# Redesigning a minibinder against a dienelactone hydrolase domain

Target, a dienelactone hydrolase domain-containing protein from Spirochaetota: MEPGRTYVTYPGPGGVTLQGYLALPPGSGAHPAVLMIHEWWGLNRDITLLADALAKEGYLVLAPDGFRGSVATTPEQAMKQVTGTPREQIAADLDAALEFLRSHPLADPARVATVGFCFGGTQSMFQSTRQANLAATVIFYGGGPIQEASGLGSMGRSGPVLGIYGEQDSSIPVAQVRAFENALKSRGISSTITLYPGVGHAFVKSNTYRNGAAAEQAWRQMVAFLAGALKG

Starting binder, 83 residues: SEYDFSGLSDEEIKERAEEIAREKAEEIADSDSEDEVDDAFMSFFMGVMNAGGDQLSRERLLFIVETFVDTFRASLERLRRAR

The predicted pose of the binder on its target:
């Protein structure tokens, strides 16, 4: 880890020291900022490469460590770390990460968004239900999408919502995605829910986001969405 | 749903998770693809969570997960060796 410029530490709940990967945009001054939440693997190279890619678009990006140093390289490890980490701890740690990002000298505190993939997509959604002042929320194939308007909480209060899913994702039925879309629309939330044909779960990765196919289309959709919400 | 573990005894949980694990191992036994293994684990986990697994205690969810993991790996290894 390079000292001080790519990995950072910040205070968490109960006095714990949390860590994350901070990717800096070019230029000086205040930037729109994005909390980028990793898949069930943890804070690994895949997510740090995606954070770097988004930072090049002009965002201050923090990829928080949702598992306090634990990184899985097998699905067994991934399932056990997600299951073994208290849900309330994950939520509190991500809220602390968002506070750190919003207060960062390079961040514009009025222009902060969350983006998450798989596990992180679910966490981006849940964080958006708790945080009334998010300027945008992006969800990539987050499992268990909210089925009813009563579960949305503060989601969409201060900015639009983008949901990106694969039509062939057997882990997230299309009907559940449509129920989430309907819940958002019933509350008048500015939202776009896109089902990409021909792809399943977790199709946007550091090695696919420029592949000329659905993964790149979804990445570019997110970039355009964030520009509209955070740079407009 | 076969992924709904709510209300089950420890014995019923073990039996159900083992059955699902054996079935998923059988579905991919003719493949050496690690992507299919990852998909089987994700499909199981998301199935459980979508069927009320988020209402289970962490201890019970860990029991479900560990039972699936152990049985799936043992089953898949056995089936691949028999090829």

The target site combines a helical stretch, including Pro75, Glu76, Met79 and Thr83, with loops bearing Trp40, Cys118, Ser171 and His201. All structures and binding effects here are computed, not measured in a laboratory. Each design modifies the template, the best binder so far, and headings name binder residues.

## Glutamine in place of Leu56, glutamate in place of Val65, leucine in place of Arg73

Loop residue Leu56 grazes target Arg87. In helix 3, Val65 meets target Met79 and Arg73 forms a salt bridge with target Glu76. What does replacing them do?

Prediction: This is expected to hurt greatly. Glu65 hydrogen-bonds to target Thr83, but the other two disengage. Losing the bridge and putting charge beside methionine may both be costly.

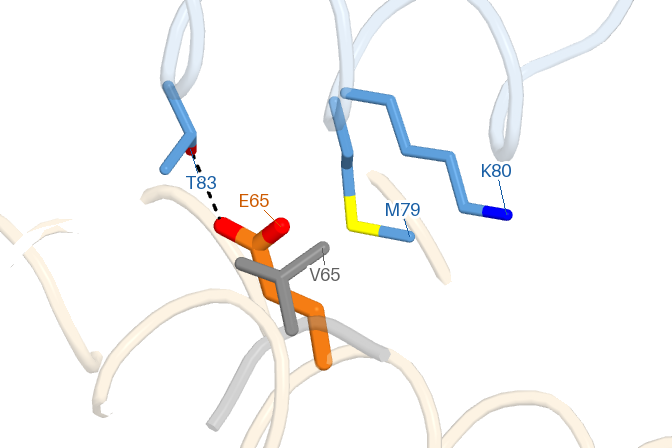
Glutamate (orange) in place of Val65 (gray), with target Met79, Lys80 and Thr83 (blue). The close-ups each come from a single predicted structure, whose polar contacts are dashed; a bond that most other predictions lack is treated as absent in the text.

## Glycine in place of Asp38 and Asp54, valine in place of Phe41, glutamine in place of Leu61

In helix 2, Asp38 skims target Trp41 and Pro75, while Phe41 covers target Pro75, Glu76 and Met79. Loop residue Asp54 hydrogen-bonds to target Arg87, and Leu61 meets target Thr83. How does binding respond?

Prediction: The substitutions should hurt badly. Val41 touches target Trp40 and Pro75, but the binder shifts and positions 54 and 61 let go. Glycine may also loosen helix 2.

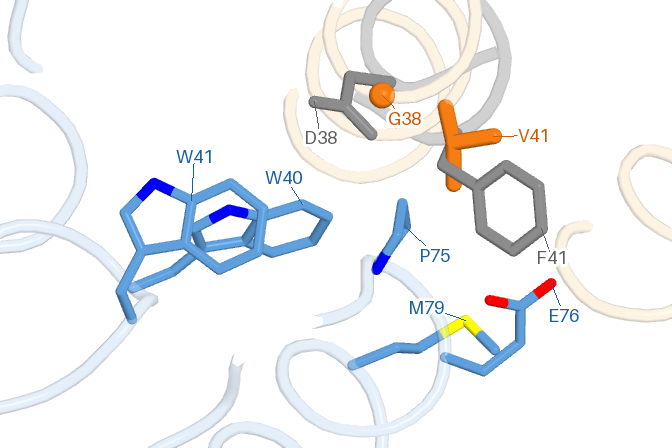
Valine in place of Phe41 and glycine in place of Asp38, near target Trp40 and Pro75.

## Phenylalanine in place of Asp38, leucine in place of Phe41, alanine in place of Glu66

Asp38 and Phe41 lie by target Pro75, and Glu66 brushes target Lys80. What if the aromatic ring moves one turn earlier?

Prediction: Expect this to hurt substantially. Phe38 and Leu41 both reach target Pro75, but positions 41 and 73 stop packing against target Glu76, possibly explaining the loss.

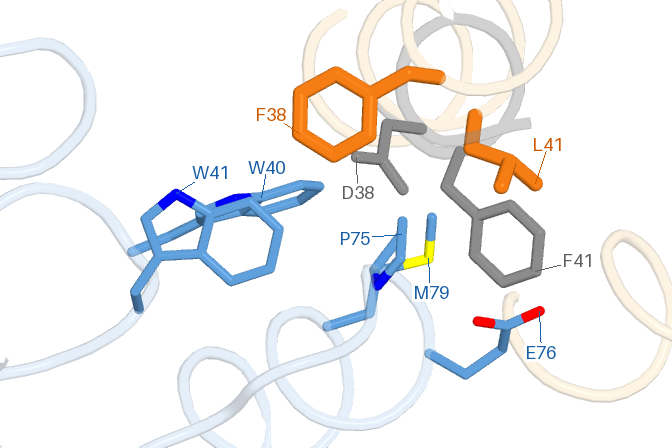
Leucine in place of Phe41 and phenylalanine in place of Asp38, near target Pro75 and Met79.

## Serine in place of Phe44, alanine in place of Leu56 and Val69

Phe44 and Leu56 only graze target Met79 and Arg87, respectively; Val69 rests on target Glu76. What follows from shrinking them?

Prediction: The design is expected to fare much worse. Ala69 finds target Met79, but the binder shifts and its Phe41 loses contacts. Phe44 may have been supporting the binder's fold.

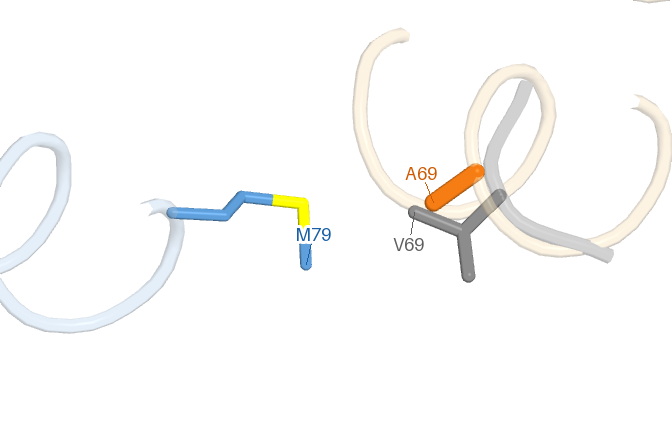
Alanine in place of Val69 near target Met79, with the old binder overlaid on the new pose.

## Tryptophan in place of Asp38, lysine in place of Met42, arginine in place of Val69

Met42, in helix 2, nestles against target Trp40, Cys118 and His201. Asp38 borders target Pro75, and Val69 target Glu76. How are added bulk and positive charge received?

Prediction: They are expected to hurt severely. No reliable bound arrangement emerges, so contacts cannot explain why.

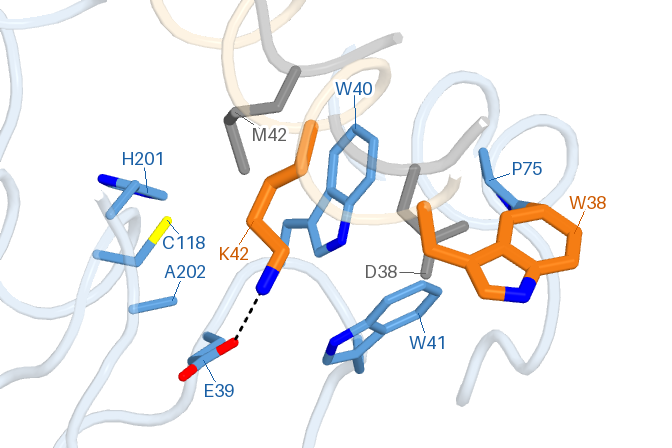
Lysine in place of Met42 and tryptophan in place of Asp38, with target Trp40 and His201.

## Asparagine in place of Asp39, threonine in place of Phe41, glutamate in place of Met42

Binder Asp39 has no steady partner, Phe41 covers the target helix, and Met42 adjoins target Trp40. What does a more polar helix 2 bring?

Prediction: It is expected to help, and this design becomes the template. The binder shifts, and Asn39 hydrogen-bonds to target Lys205 and the His201 and Ala202 backbone. Glu42 bonds to the target's Trp40 backbone, while Thr41 retains target Pro75. These bonds may outweigh repulsion between Glu42 and target Glu39.

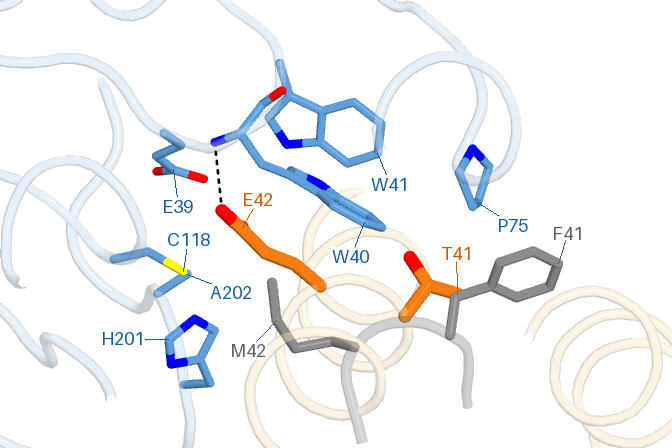
Glutamate in place of Met42 and threonine in place of Phe41, near target Glu39, Trp40 and Pro75.

## Tryptophan in place of Tyr3, aspartate in place of Asn39, tyrosine in place of Phe45

Loop residue Tyr3 hydrogen-bonds to target Ser170, and Asn39 to the target backbone. Phe45 lies against target Trp40, Met79 and Val82. Do similar side chains behave differently?

Prediction: These are expected to hurt considerably. Tyr45 keeps its neighbors, but those hydrogen bonds disappear. Asp39 gains a salt bridge with target Lys205, perhaps offset by nearby target Glu39.

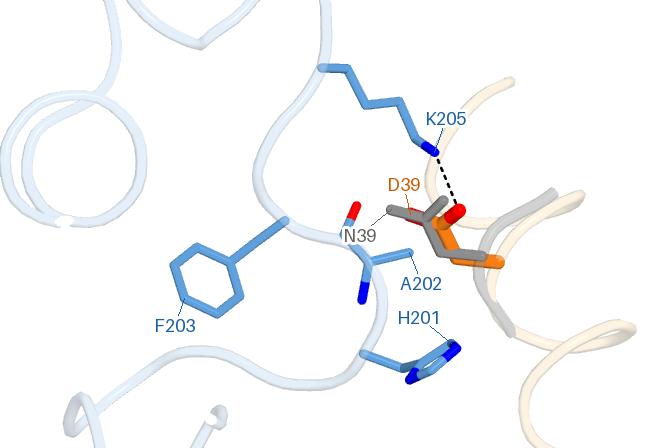
Aspartate in place of Asn39, near target His201, Ala202 and Lys205.

## Valine in place of Ser6, lysine in place of Glu42, leucine in place of Ser43, tyrosine in place of Asn50

Ser6 has no steady contact. Glu42 hydrogen-bonds to target Trp40, Ser43 to target Asp169 and Ser171, and Asn50 meets target Gly143 and Gly144. What is the combined effect?

Prediction: It should hurt heavily. Tyr50 keeps its partners, but positions 42 and 43 lose their hydrogen bonds. Lys42 also approaches target Lys205, which probably repels it.

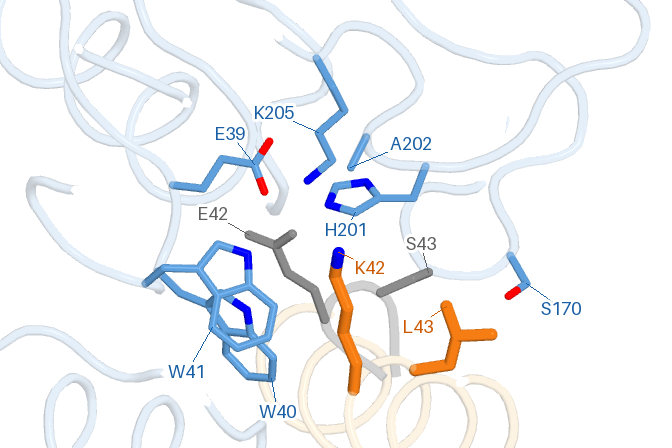
Lysine in place of Glu42 and leucine in place of Ser43, near target Trp40, Ser170 and Lys205.

## Valine in place of Thr41, isoleucine in place of Phe45, phenylalanine in place of Met49

Along helix 2, Thr41 touches target Pro75, Phe45 spans target Trp40, Met79 and Val82, and Met49 skims target Thr83. How does repacking fare?

Prediction: It is expected to hurt sharply. Ile45 loses target Val82, although Phe49 picks it up. The contacts leave so large a decline unexplained.

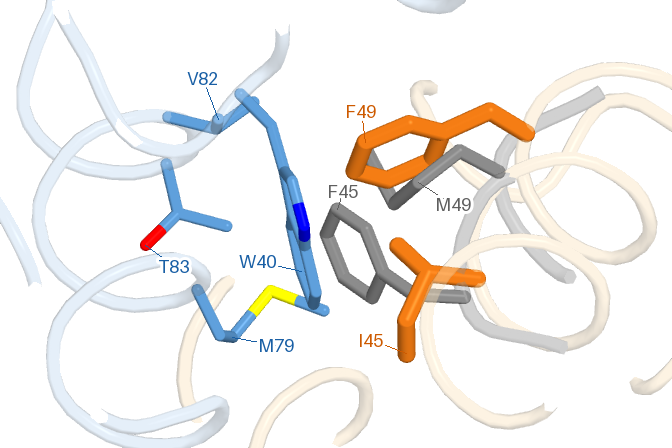
Isoleucine in place of Phe45 and phenylalanine in place of Met49, near target Met79 and Val82.

## Alanine in place of Arg58, isoleucine in place of Leu61, arginine in place of Glu66

In helix 3, Arg58 hydrogen-bonds to target Lys80 and Thr83, Leu61 grazes target Met79, and Glu66 faces like-charged target Glu76. Where does the balance fall?

Prediction: Little change is expected, and the template stays. Arg66 forms a salt bridge with target Glu76 and Ile61 meets target Met79, perhaps compensating for Arg58's lost bonds.

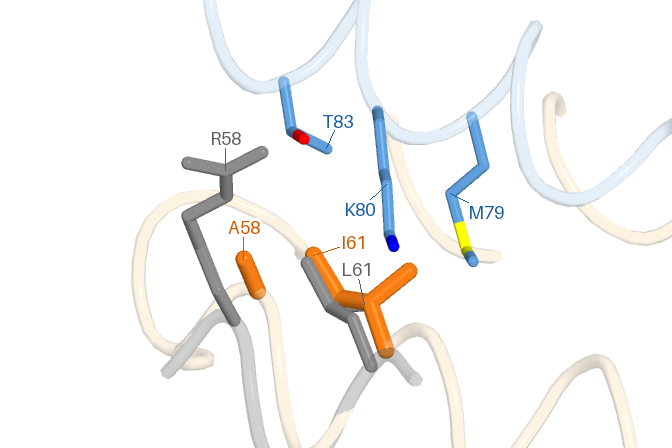
Alanine in place of Arg58 and isoleucine in place of Leu61, near target Met79 and Thr83.

## Phenylalanine in place of Met46 and Val65, glutamate in place of Leu62

Met46, in helix 2, contacts target Gly143, Ile172 and His201. Leu62 rests on target Met79, which Val65 scarcely reaches. What do two rings and an acid do?

Prediction: Together they are expected to help, giving a new template. Phe46 settles against target Trp40, Val82, Cys118 and Phe119, and Phe65 against target Trp40, Pro75 and Met79. Glu62 retains its neighbor. Fuller coverage of this hydrophobic surface is the likely benefit.

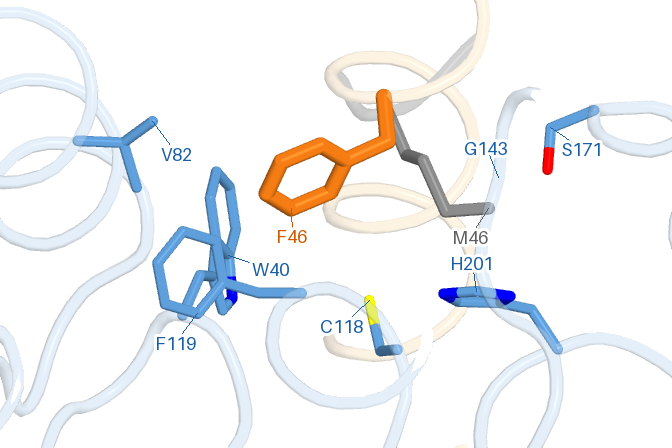
Phenylalanine in place of Met46, near target Trp40, Val82, Cys118 and Phe119.

## Leucine in place of Tyr3, alanine in place of Ser43, aspartate in place of Asn50

Tyr3 and Ser43 hydrogen-bond to the target's Asp169–Ser171 stretch, while Asn50 lies on target Gly143 and Gly144. How does this exchange play out?

Prediction: The expected effect is about neutral, so the template remains. Positions 3 and 43 lose their bonds, but Asp50 gains one to the target's Gly144 backbone, possibly compensating.

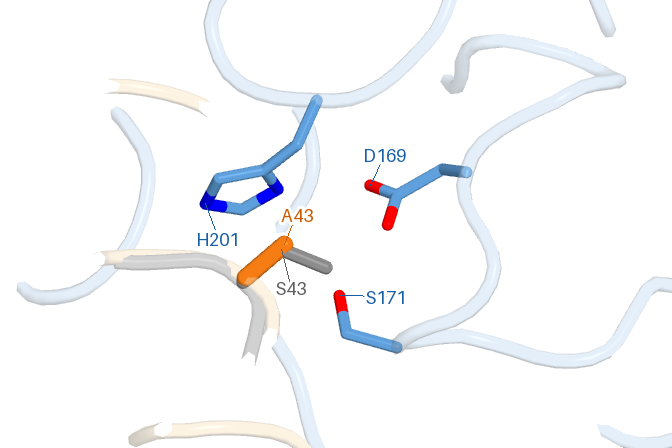
Alanine in place of Ser43, near target Asp169, Ser171 and His201.

## Tryptophan in place of Asp38, glutamine in place of Gly47, histidine in place of Asn50

Asp38 touches target Trp41, Gly47 brushes target Ser171, and Asn50 adjoins the target's glycine pair. What happens when all three grow?

Prediction: Enlarging them is expected to hurt greatly. Trp38 reaches target Thr74 and Pro75, and Gln47 presses on target Ser171. However, binder Tyr3 and Lys24 lose hydrogen bonds to target Ser170, suggesting crowding.

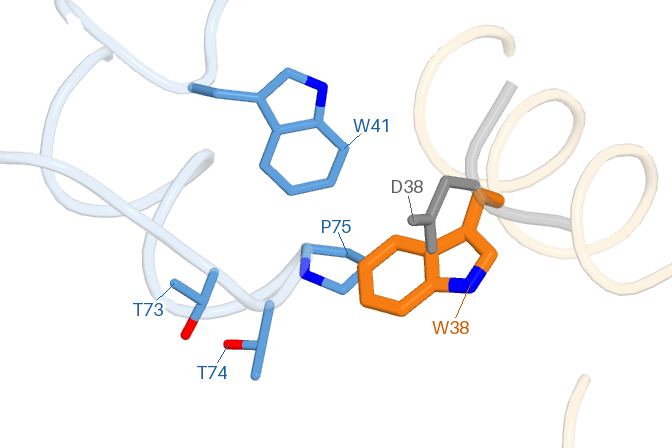
Tryptophan in place of Asp38, near target Trp41, Thr74 and Pro75.

## Aspartate in place of Asn50, tryptophan in place of Phe65, tyrosine in place of Glu66, leucine in place of Val69

Asn50 meets the same glycines, and Phe65 covers target Trp40, Pro75 and Met79. Glu66 lacks a steady partner; Val69 skims target Glu76. What comes of these substitutions?

Prediction: They should help, and all are carried forward. Asp50 hydrogen-bonds to target Gly144, Trp65 keeps the ring's contacts, Tyr66 meets target Met79, and Leu69 target Glu76. Fuller helix 3 packing plausibly contributes, though no substitution is isolated.

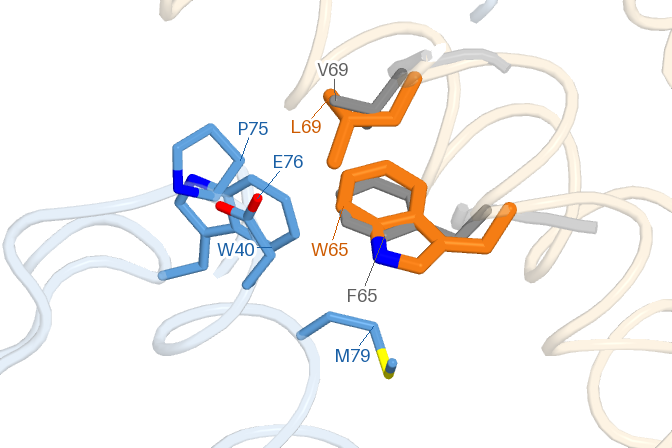
Tryptophan in place of Phe65 and leucine in place of Val69, near target Trp40, Glu76 and Met79.

## Methionine in place of Glu2, arginine in place of Tyr66, glutamate in place of Arg73

Glu2 makes no steady contact, Tyr66 touches target Met79, and Arg73 pairs with target Glu76. What if the positive charge moves?

Prediction: This design is expected to hurt binding. Met2 grazes target Ser170, Glu73 disengages, and Arg66 takes over the salt bridge. Losing the tyrosine's packing may be the cost.

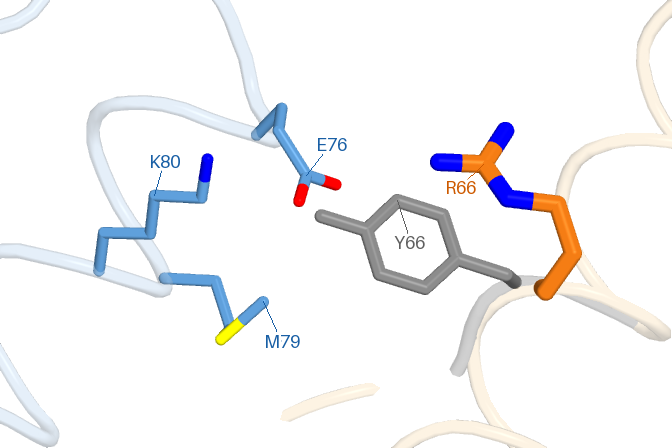
Arginine in place of Tyr66, near target Glu76, Met79 and Lys80.

## Valine in place of Glu42, asparagine in place of Phe45, tyrosine in place of Trp65

All three template residues contact target Trp40. How do their replacements compare?

Prediction: They are expected to hurt severely. The binder cannot be placed reliably, perhaps because several supports around that tryptophan change together.

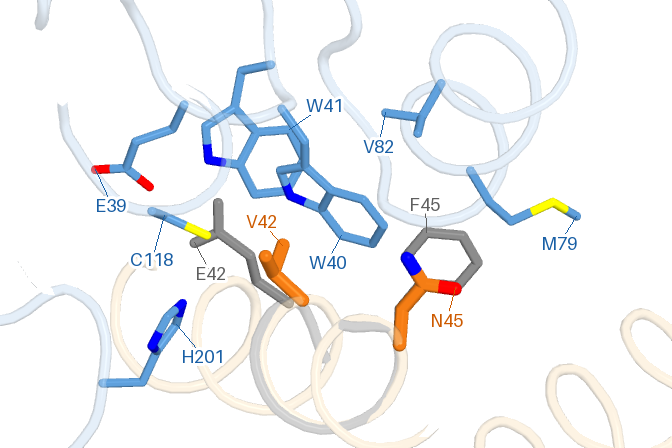
Valine in place of Glu42 and asparagine in place of Phe45, overlaid on the template's pose near target Trp40 and Met79.

## What this target wants

The best design is the template that introduces Trp65, and it is predicted to bind far better than the start.

Its sequence: SEYDFSGLSDEEIKERAEEIAREKAEEIADSDSEDEVDNATESFFFGVMDAGGDQLSRERLEFIWYTFLDTFRASLERLRRAR

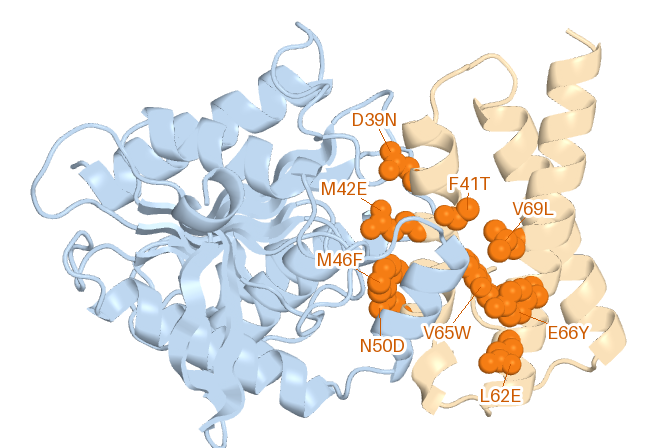
The final complex, with the target pale blue, the binder pale orange and substituted side chains as orange spheres.

The predictions favor aromatic residues at binder positions 45, 46 and 65, covering the surface around target Trp40, Met79 and Val82, with Tyr66 and Leu69 packing alongside. They also favor hydrogen-bonding groups facing the target's loops: Asn39, Glu42 and Asp50, although Glu42's backbone bond does not persist. An arginine at binder position 73 complements target Glu76.

They disfavor designs with lysine at binder position 42, aspartate restored at 39, large rings at 38 or replacements for Phe45. Because substitutions always come in groups, these preferences remain inferences.